# Fitting a minibinder to a SpoOB helical domain

The binder covers a broad, largely hydrophobic helical surface, bordered by charged side chains, on a SpoOB alpha-helical domain-containing protein from a Syntrophomonadaceae bacterium. It is a 74-residue minibinder that meets this target with two helices and the loop between them.

Target sequence: MNGQKTVDLLREIRHDFGNHLQVIMGYLDLGNPQQARKYIIKLIEEMAAERLIFESTDADTALYLYQQLLLSRELGVILRYDEIKIKSPDLLQLKNEPWHSLQQVLAAWKAENSDAEPMVYLEIYEKDDGIDLLYSCEGMEPGSLIVEVRK

Starting binder: NKIKEIIREIFEEIDKLFDEAEDKSDGDDDDDSAENVALIPEILEDYEKIAEKILAMLDDEDPDEDIDEFFDFF

A model of the two together, with the target as the first chain:
């Protein structure tokens, strides 16, 4: 089972897109094409951001960060990678980052904001002694947060 | 109505695109090779194009013309 990780992701993507189509049809059934339109625009932006991960870095890092992006949805967060400048996902995988630190960012955000779904931007940089995660999110003070991932 | 019928036909196209991606994966290599990983952005791009076409049909007063163009694209 574990040896088919890419095929499992393809199945998940197909299932999720089918669900998106059903949501669109639901808005149309309710006579609400404006909400259907808004939903589709958001969907296009999300898929473009997901696809960009694979253009931004090597296959192993892209696959890991894509999986982390999917996990972030379970936290109710829209995660966007603005920069991916690391040589390997190994340290992030060992520490299960960004998932762990993202929970801290989300907890801080919810303390100051209502029930809106946050959009969190993340830049990932290689350092001599590890990896730095630079988070930013509209409506959060200060404007950015640095998490140092070290072994 | 017409747009909903098009969306129902798109469910069949989704299965076709998935089968094509699955066929391109090298089934005798079960690790996440660069070639297999590249299938993910390919399918995402295909689904993104489907979504773009649906959006265009919602904005257009002549969906029959758009449906012909849509299926020619695939």
């Amino acid at each position: 089972m574990n040896g088919q990780k890419t095929v499992d992701l393809l199945r998940e993507i197909r299932h999720d897109f089918g669900n998106h189509l059903q949501v669109i049809m639901g808005y149309l059934d309710l006579g609400n094409p404006q909400q259907a339109r808004k939903y589709i625009i958001k969907l296009i932006e999300e898929m473009a951001a997901e696809r960009l991960i694979f253009e931004s870095t090597d296959a192993d890092t892209a696959l890991y960060l894509y999986q982390q992006l999917l996990l972030s949805r379970e936290l109710g967060v829209i995660l966007r990678y603005d920069e991916i400048k690391i040589k390997s996902p190994d340290l992030l995988q060992l520490k299960n980052e960004p998932w762990h630190s993202l929970q801290q960012v989300l907890a801080a955000w919810k303390a100051e904001n209502s029930d809106a779904e946050p959009m969190v931007y993340l830049e990932i940089y290689e350092k001599d002694d590890g990896i730095d995660l630079l988070y930013s999110c509209e409506g959060m003070e200060p404007g950015s947060l640095i998490v140092e991932v070290r072994k | 109505n017409k747009i909903k019928e098009i969306i129902r036909e798109i469910f069949e196209e989704i299965d076709k695109l998935f089968d094509e991606a699955e066929d391109k994966s090298d089934g005798d290599d079960d690790d996440d090779s660069a070639e297999n990983v590249a299938l993910i952005p390919e399918i995402l791009e295909d689904y993104e194009k489907i979504a773009e076409k649906i959006l265009a049909m919602l904005d257009d007063e002549d969906p029959d013309e758009d449906i012909d163009e849509f299926f020619d694209f695939f």

All structures here are predicted, and every binding outcome is computed from them rather than measured. Each trial makes one mutation in the incumbent, the best design so far, and is judged against it.

## Trial 1: A51->W

Can A51->W be expected to benefit engagement of the target? No, it is predicted to be detrimental. In the binder's second helix, alanine touches the target's I44. Tryptophan also reaches F17, H20, L21, I24 and L43, but the binder's first helix loses contacts with R14, L21 and Q22. The bulky ring probably crowds an already close fit.

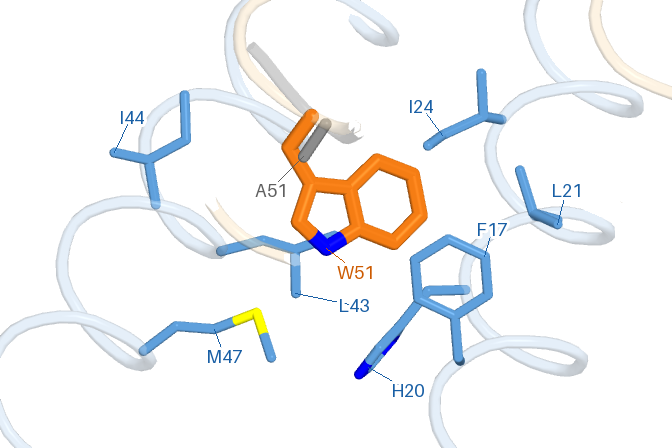
A51->W near target F17, L21 and I44, with the old side chain gray, the new one orange and target residues blue. Only one of the repeated predictions is pictured each time, with dashes for its possible hydrogen bonds; some don't hold up in repeat predictions, and the text doesn't count them.

## Trial 2: D59->Q

Does D59->Q affect how the binder binds? It doesn't appear to in the prediction. Late in the second helix, aspartate forms a salt bridge with the target's R37. Neutral glutamine keeps the contact without the charge pairing, suggesting that this bridge contributes little.

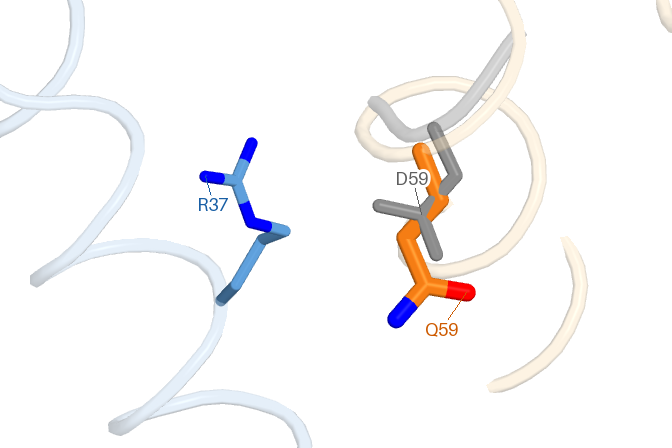
D59->Q beside target R37.

## Trial 3: E48->P

Is E48->P expected to increase affinity? No, a decrease is expected. Glutamate lies against the target's I44, M47 and A48 and forms a salt bridge with R51. Proline retains only M47. It also lacks the backbone hydrogen that a helix needs, so distortion of the binder's second helix may add to the loss.

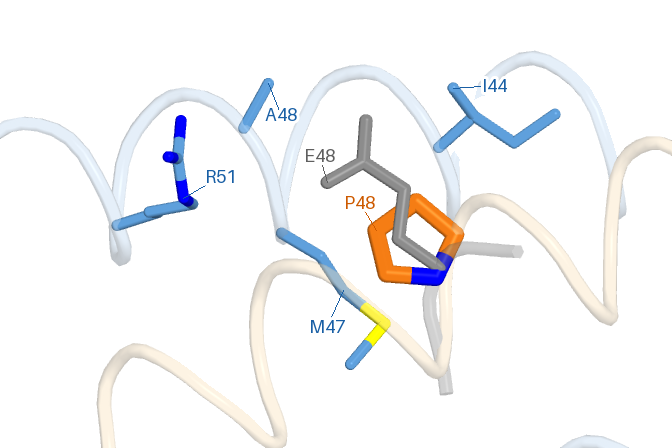
E48->P with target I44, M47, A48 and R51.

## Trial 4: F11->Y

Can F11->Y be regarded as beneficial? No, it is predicted to be inconsequential. Either ring extends from the first helix to the target's G18, L21 and Q22, and the added hydroxyl finds no hydrogen bond across the interface.

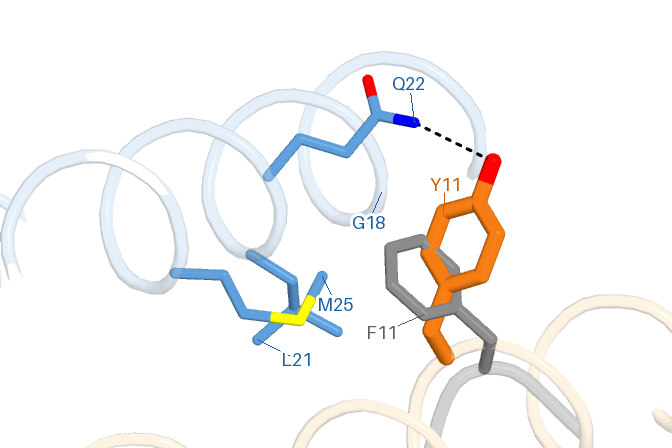
F11->Y against target G18, L21 and Q22.

## Trial 5: L58->V

Does L58->V alter binding? The prediction suggests not. Leucine, late in the second helix, touches the target's L28 and A36, whereas the shorter valine meets P33. This end of the interface seems able to trade one hydrophobic contact for another.

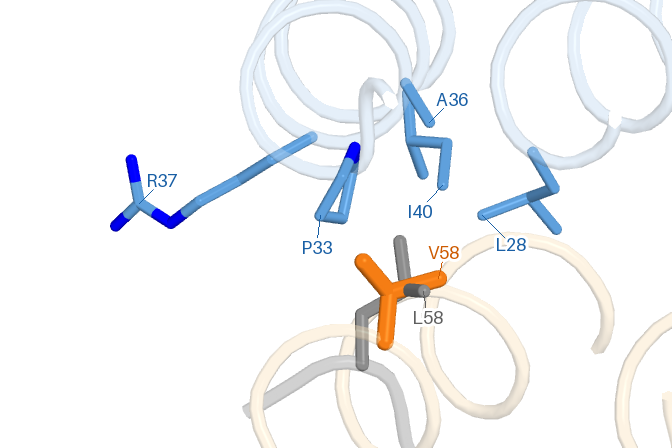
L58->V near target L28, P33 and A36.

## Trial 6: N36->R

Is N36->R expected to raise affinity? No, no change is expected. Asparagine, early in the second helix, only grazes the target's T6. Arginine makes fuller contact there, but its charge gains no partner on the target.

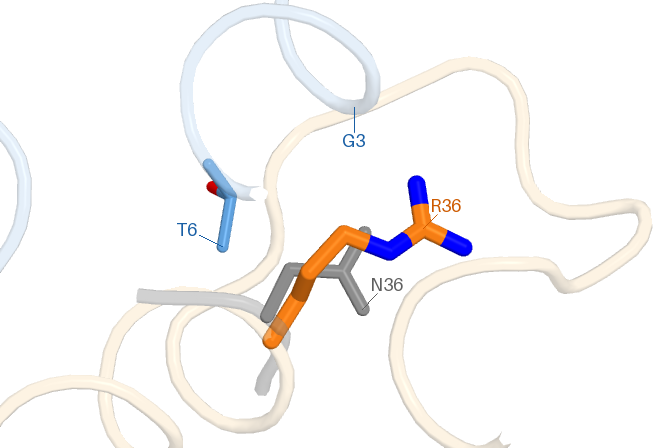
N36->R beside target G3 and T6.

## Trial 7: R8->Y

Does R8->Y help the binder engage the target? No, the modelled effect is negligible. In the first helix, the arginine chain and the tyrosine ring each rest on the target's M25, apparently serving equally well as a cover for it.

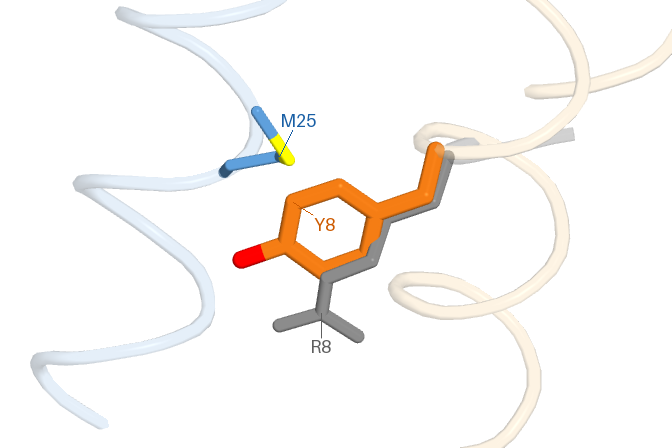
R8->Y beside target M25.

## Trial 8: L44->F

Does L44->F make a difference to binding? It doesn't appear to in the model. From the second helix, leucine contacts the target's I13, E50 and R51, and phenylalanine adds M47 and Y66. The binder's I40 meanwhile loses the target's Y66, so the ring may mostly redistribute the packing.

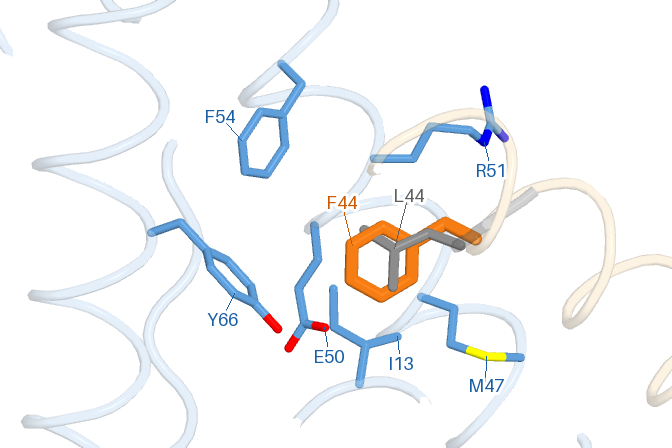
L44->F among target I13, M47, E50, R51 and Y66.

## Trial 9: K4->L

Is K4->L expected to increase affinity? Yes, an increase is expected, and this design becomes the incumbent. Early in the first helix, lysine touches the target's L28 and forms a salt bridge with D29. Leucine gives up the bridge but covers both M25 and L28, while the binder's F11 also reaches M25. Burying this hydrophobic patch seems worth more than the charge pair.

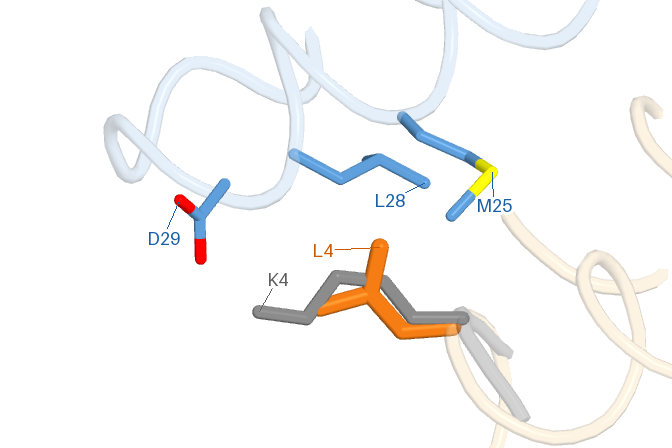
K4->L with target M25, L28 and D29.

## Trial 10: L39->Y

Can L39->Y be counted as beneficial? No, it is predicted to be detrimental. Leucine in the second helix only brushes the target's L10, and tyrosine leans on it more fully. However, the binder's A21 loses that same residue, and its I10 and I14 lose the target's L21. The ring may be displacing the first helix.

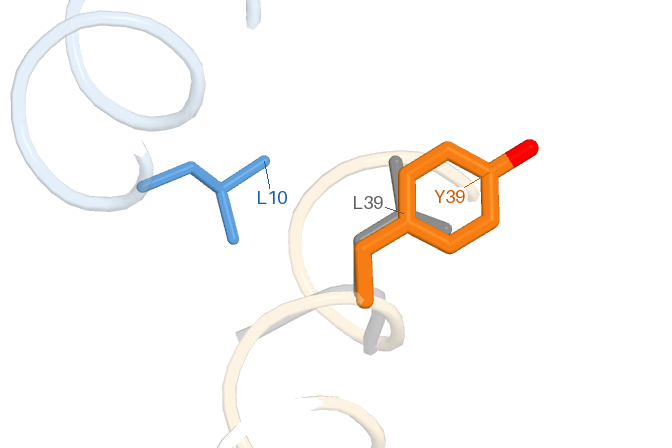
L39->Y beside target L10.

## Trial 11: L4->F

Does L4->F affect binding? It seems to: predicted binding weakens. Phenylalanine keeps leucine's contacts with the target's M25 and L28 and extends to D29, whose charge it cannot complement. The patch may suit a compact aliphatic side chain better than a rigid ring.

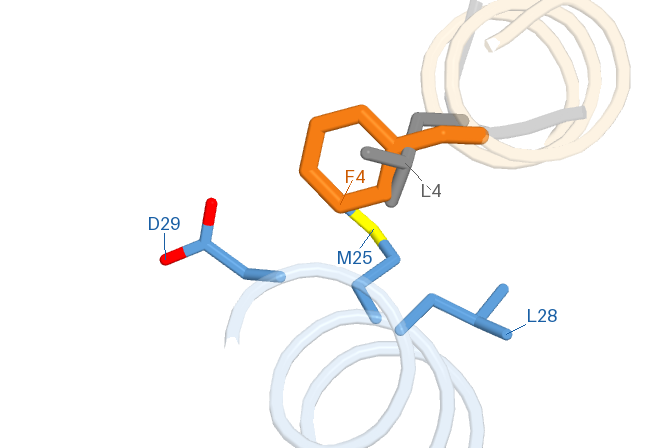
L4->F with target M25, L28 and D29.

## Trial 12: Y47->I

Should Y47->I raise affinity? No, no change is expected. Tyrosine, midway along the second helix, spans the target's I13, R14 and F17, while isoleucine touches F17 and M47. The binder's F18 picks up the target's I13, and its D19 and E22 form salt bridges with R14, which may compensate.

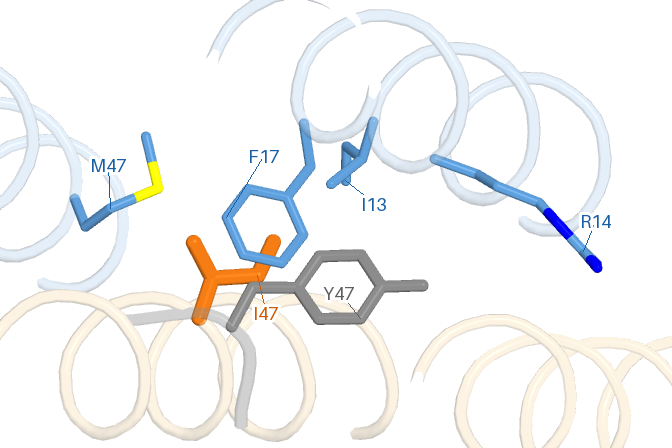
Y47->I among target I13, R14, F17 and M47.

## Trial 13: E22->I

Can E22->I be expected to aid engagement? Yes, it is predicted to be beneficial, and it joins L4 in the new incumbent. Late in the first helix, glutamate forms a salt bridge with the target's R11, whereas isoleucine nestles against V7. As at binder position 4, hydrophobic contact appears to outweigh a peripheral charge pair.

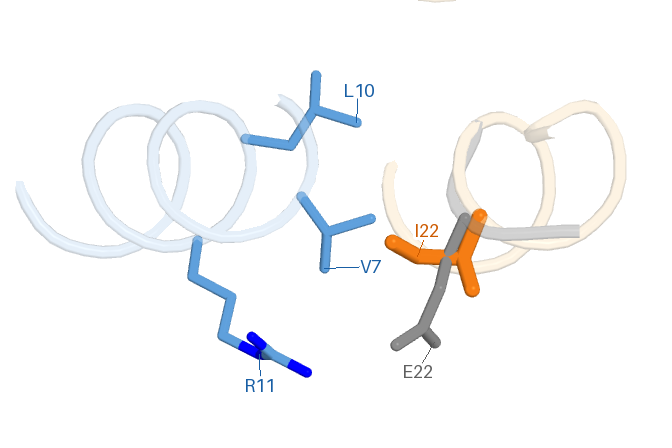
E22->I near target V7, L10 and R11.

## Trial 14: Y47->I

Does Y47->I affect binding with I22 present? It seems to: modelled binding weakens. Isoleucine again exchanges the target's I13 and R14 for M47, keeping F17. The binder's D19 still gains a bridge to R14, but its D15 loses one, and I22 cannot supply the bridge that glutamate did. Weaker compensation may explain the difference from trial 12.

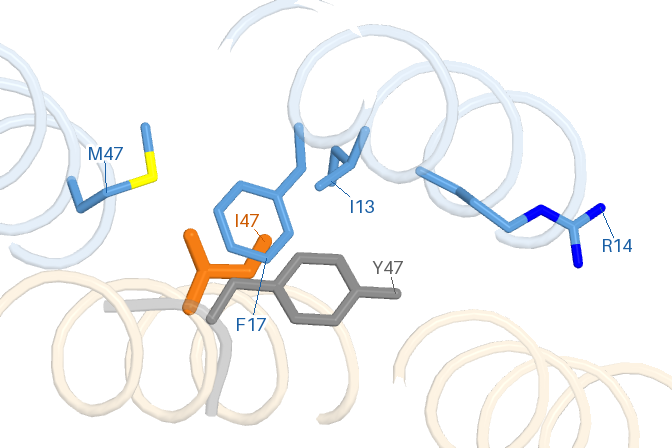
Y47->I with target I13, R14, F17 and M47.

## Trial 15: F11->Y

Is F11->Y expected to increase affinity in this incumbent? No, a decrease is expected. Tyrosine keeps the target's G18, L21, Q22 and M25 and adds a hydrogen bond to Q22, while D31 in the binder's loop loses hydrogen bonds to the target's K5 and T6. These contacts do not clearly explain why the outcome differs from trial 4.

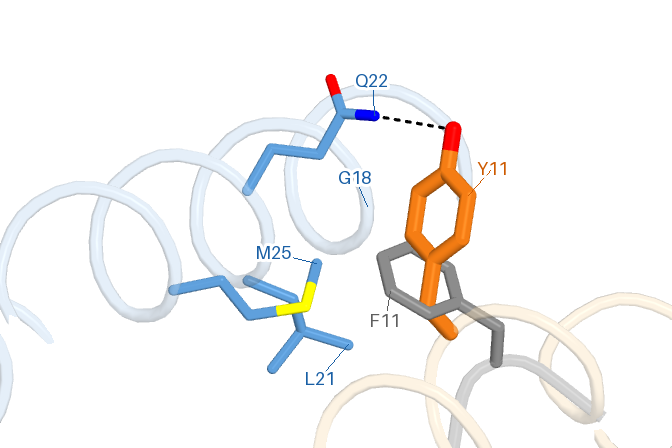
F11->Y against target G18, L21, Q22 and M25.

## Trial 16: A51->Y

Can A51->Y be regarded as beneficial? No, it is predicted to be strongly detrimental. Alanine here touches the target's F17 and I44. Tyrosine adds I24, L43 and M47, but the binder's Y47 loses the target's R14 and its E48 loses A48. As with tryptophan, the likely cause is too much bulk where the helices approach closely.

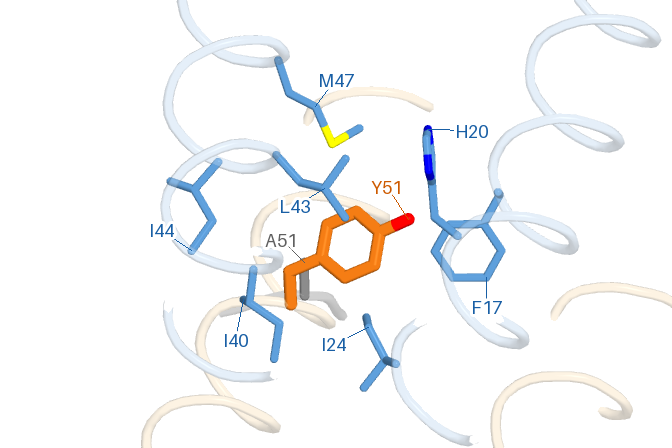
A51->Y among target F17, I24, L43, I44 and M47.

## Trial 17: L58->V

Does L58->V alter binding in this incumbent? Again it doesn't appear to in the prediction. Valine keeps the target's L28 and gives up A36. The binder's D31 loses hydrogen bonds here too, with no evident cost, so that loss alone is unlikely to explain trial 15.

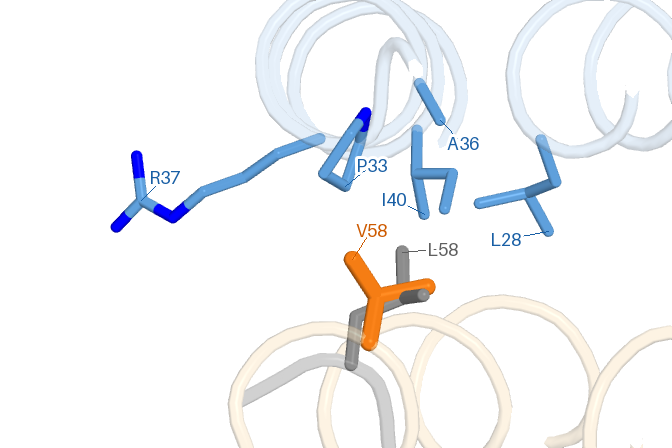
L58->V near target L28 and A36.

## Trial 18: I40->V

Is I40->V expected to increase affinity? No, no change is expected. Shortening this second-helix side chain loses the target's T6 but preserves L9, F54 and Y66, which probably provide most of the useful hydrophobic contact.

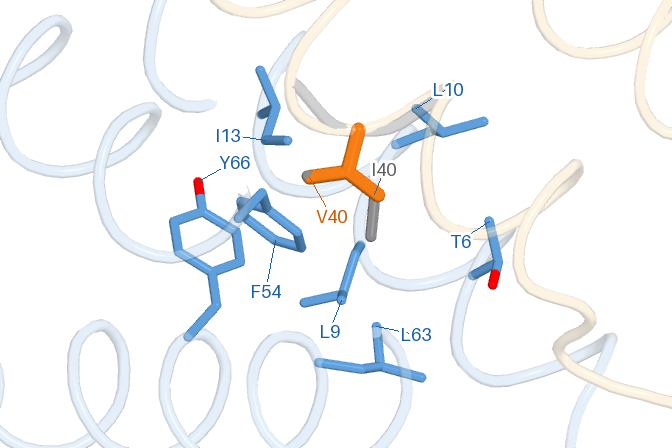
I40->V among target T6, L9, F54 and Y66.

## What this target wants from a binder

The best design is the incumbent from trial 13, carrying K4->L and E22->I. Its modelled interface is confident, and its predicted binding is far better than that of the start.

Final binder: NKILEIIREIFEEIDKLFDEAIDKSDGDDDDDSAENVALIPEILEDYEKIAEKILAMLDDEDPDEDIDEFFDFF

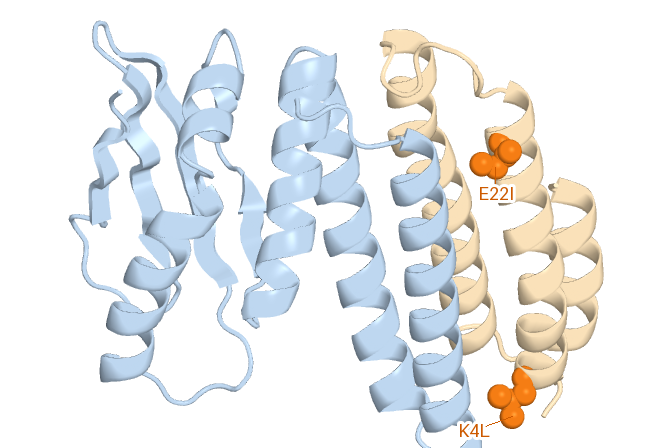
The final complex, with the target pale blue, the binder pale orange and the side chains changed from the start as orange spheres.

The predictions favor extending hydrophobic contact at both ends of the first helix, with leucine at binder position 4 against the target's M25 and L28, and isoleucine at 22 against its V7. Between them, the binder's I7, I14 and F18, all untested, and F11 cover the target's surface from L10 to M25.

On the second helix, the predictions favor a small residue at 51, helix-compatible E48 facing the target's R51, and Y47 across its I13, R14 and F17. Binder positions 40, 44 and 58 supply hydrophobic contact with some latitude in size, and the charges at 8 and 59 appear dispensable.

They disfavor proline at binder position 48, large rings at 51, phenylalanine at 4 and tyrosine at 39. Tyrosine at 11 and isoleucine at 47 are neutral in earlier incumbents but unfavorable in the final one, so a tolerated mutation needs rechecking whenever the rest of the binder changes.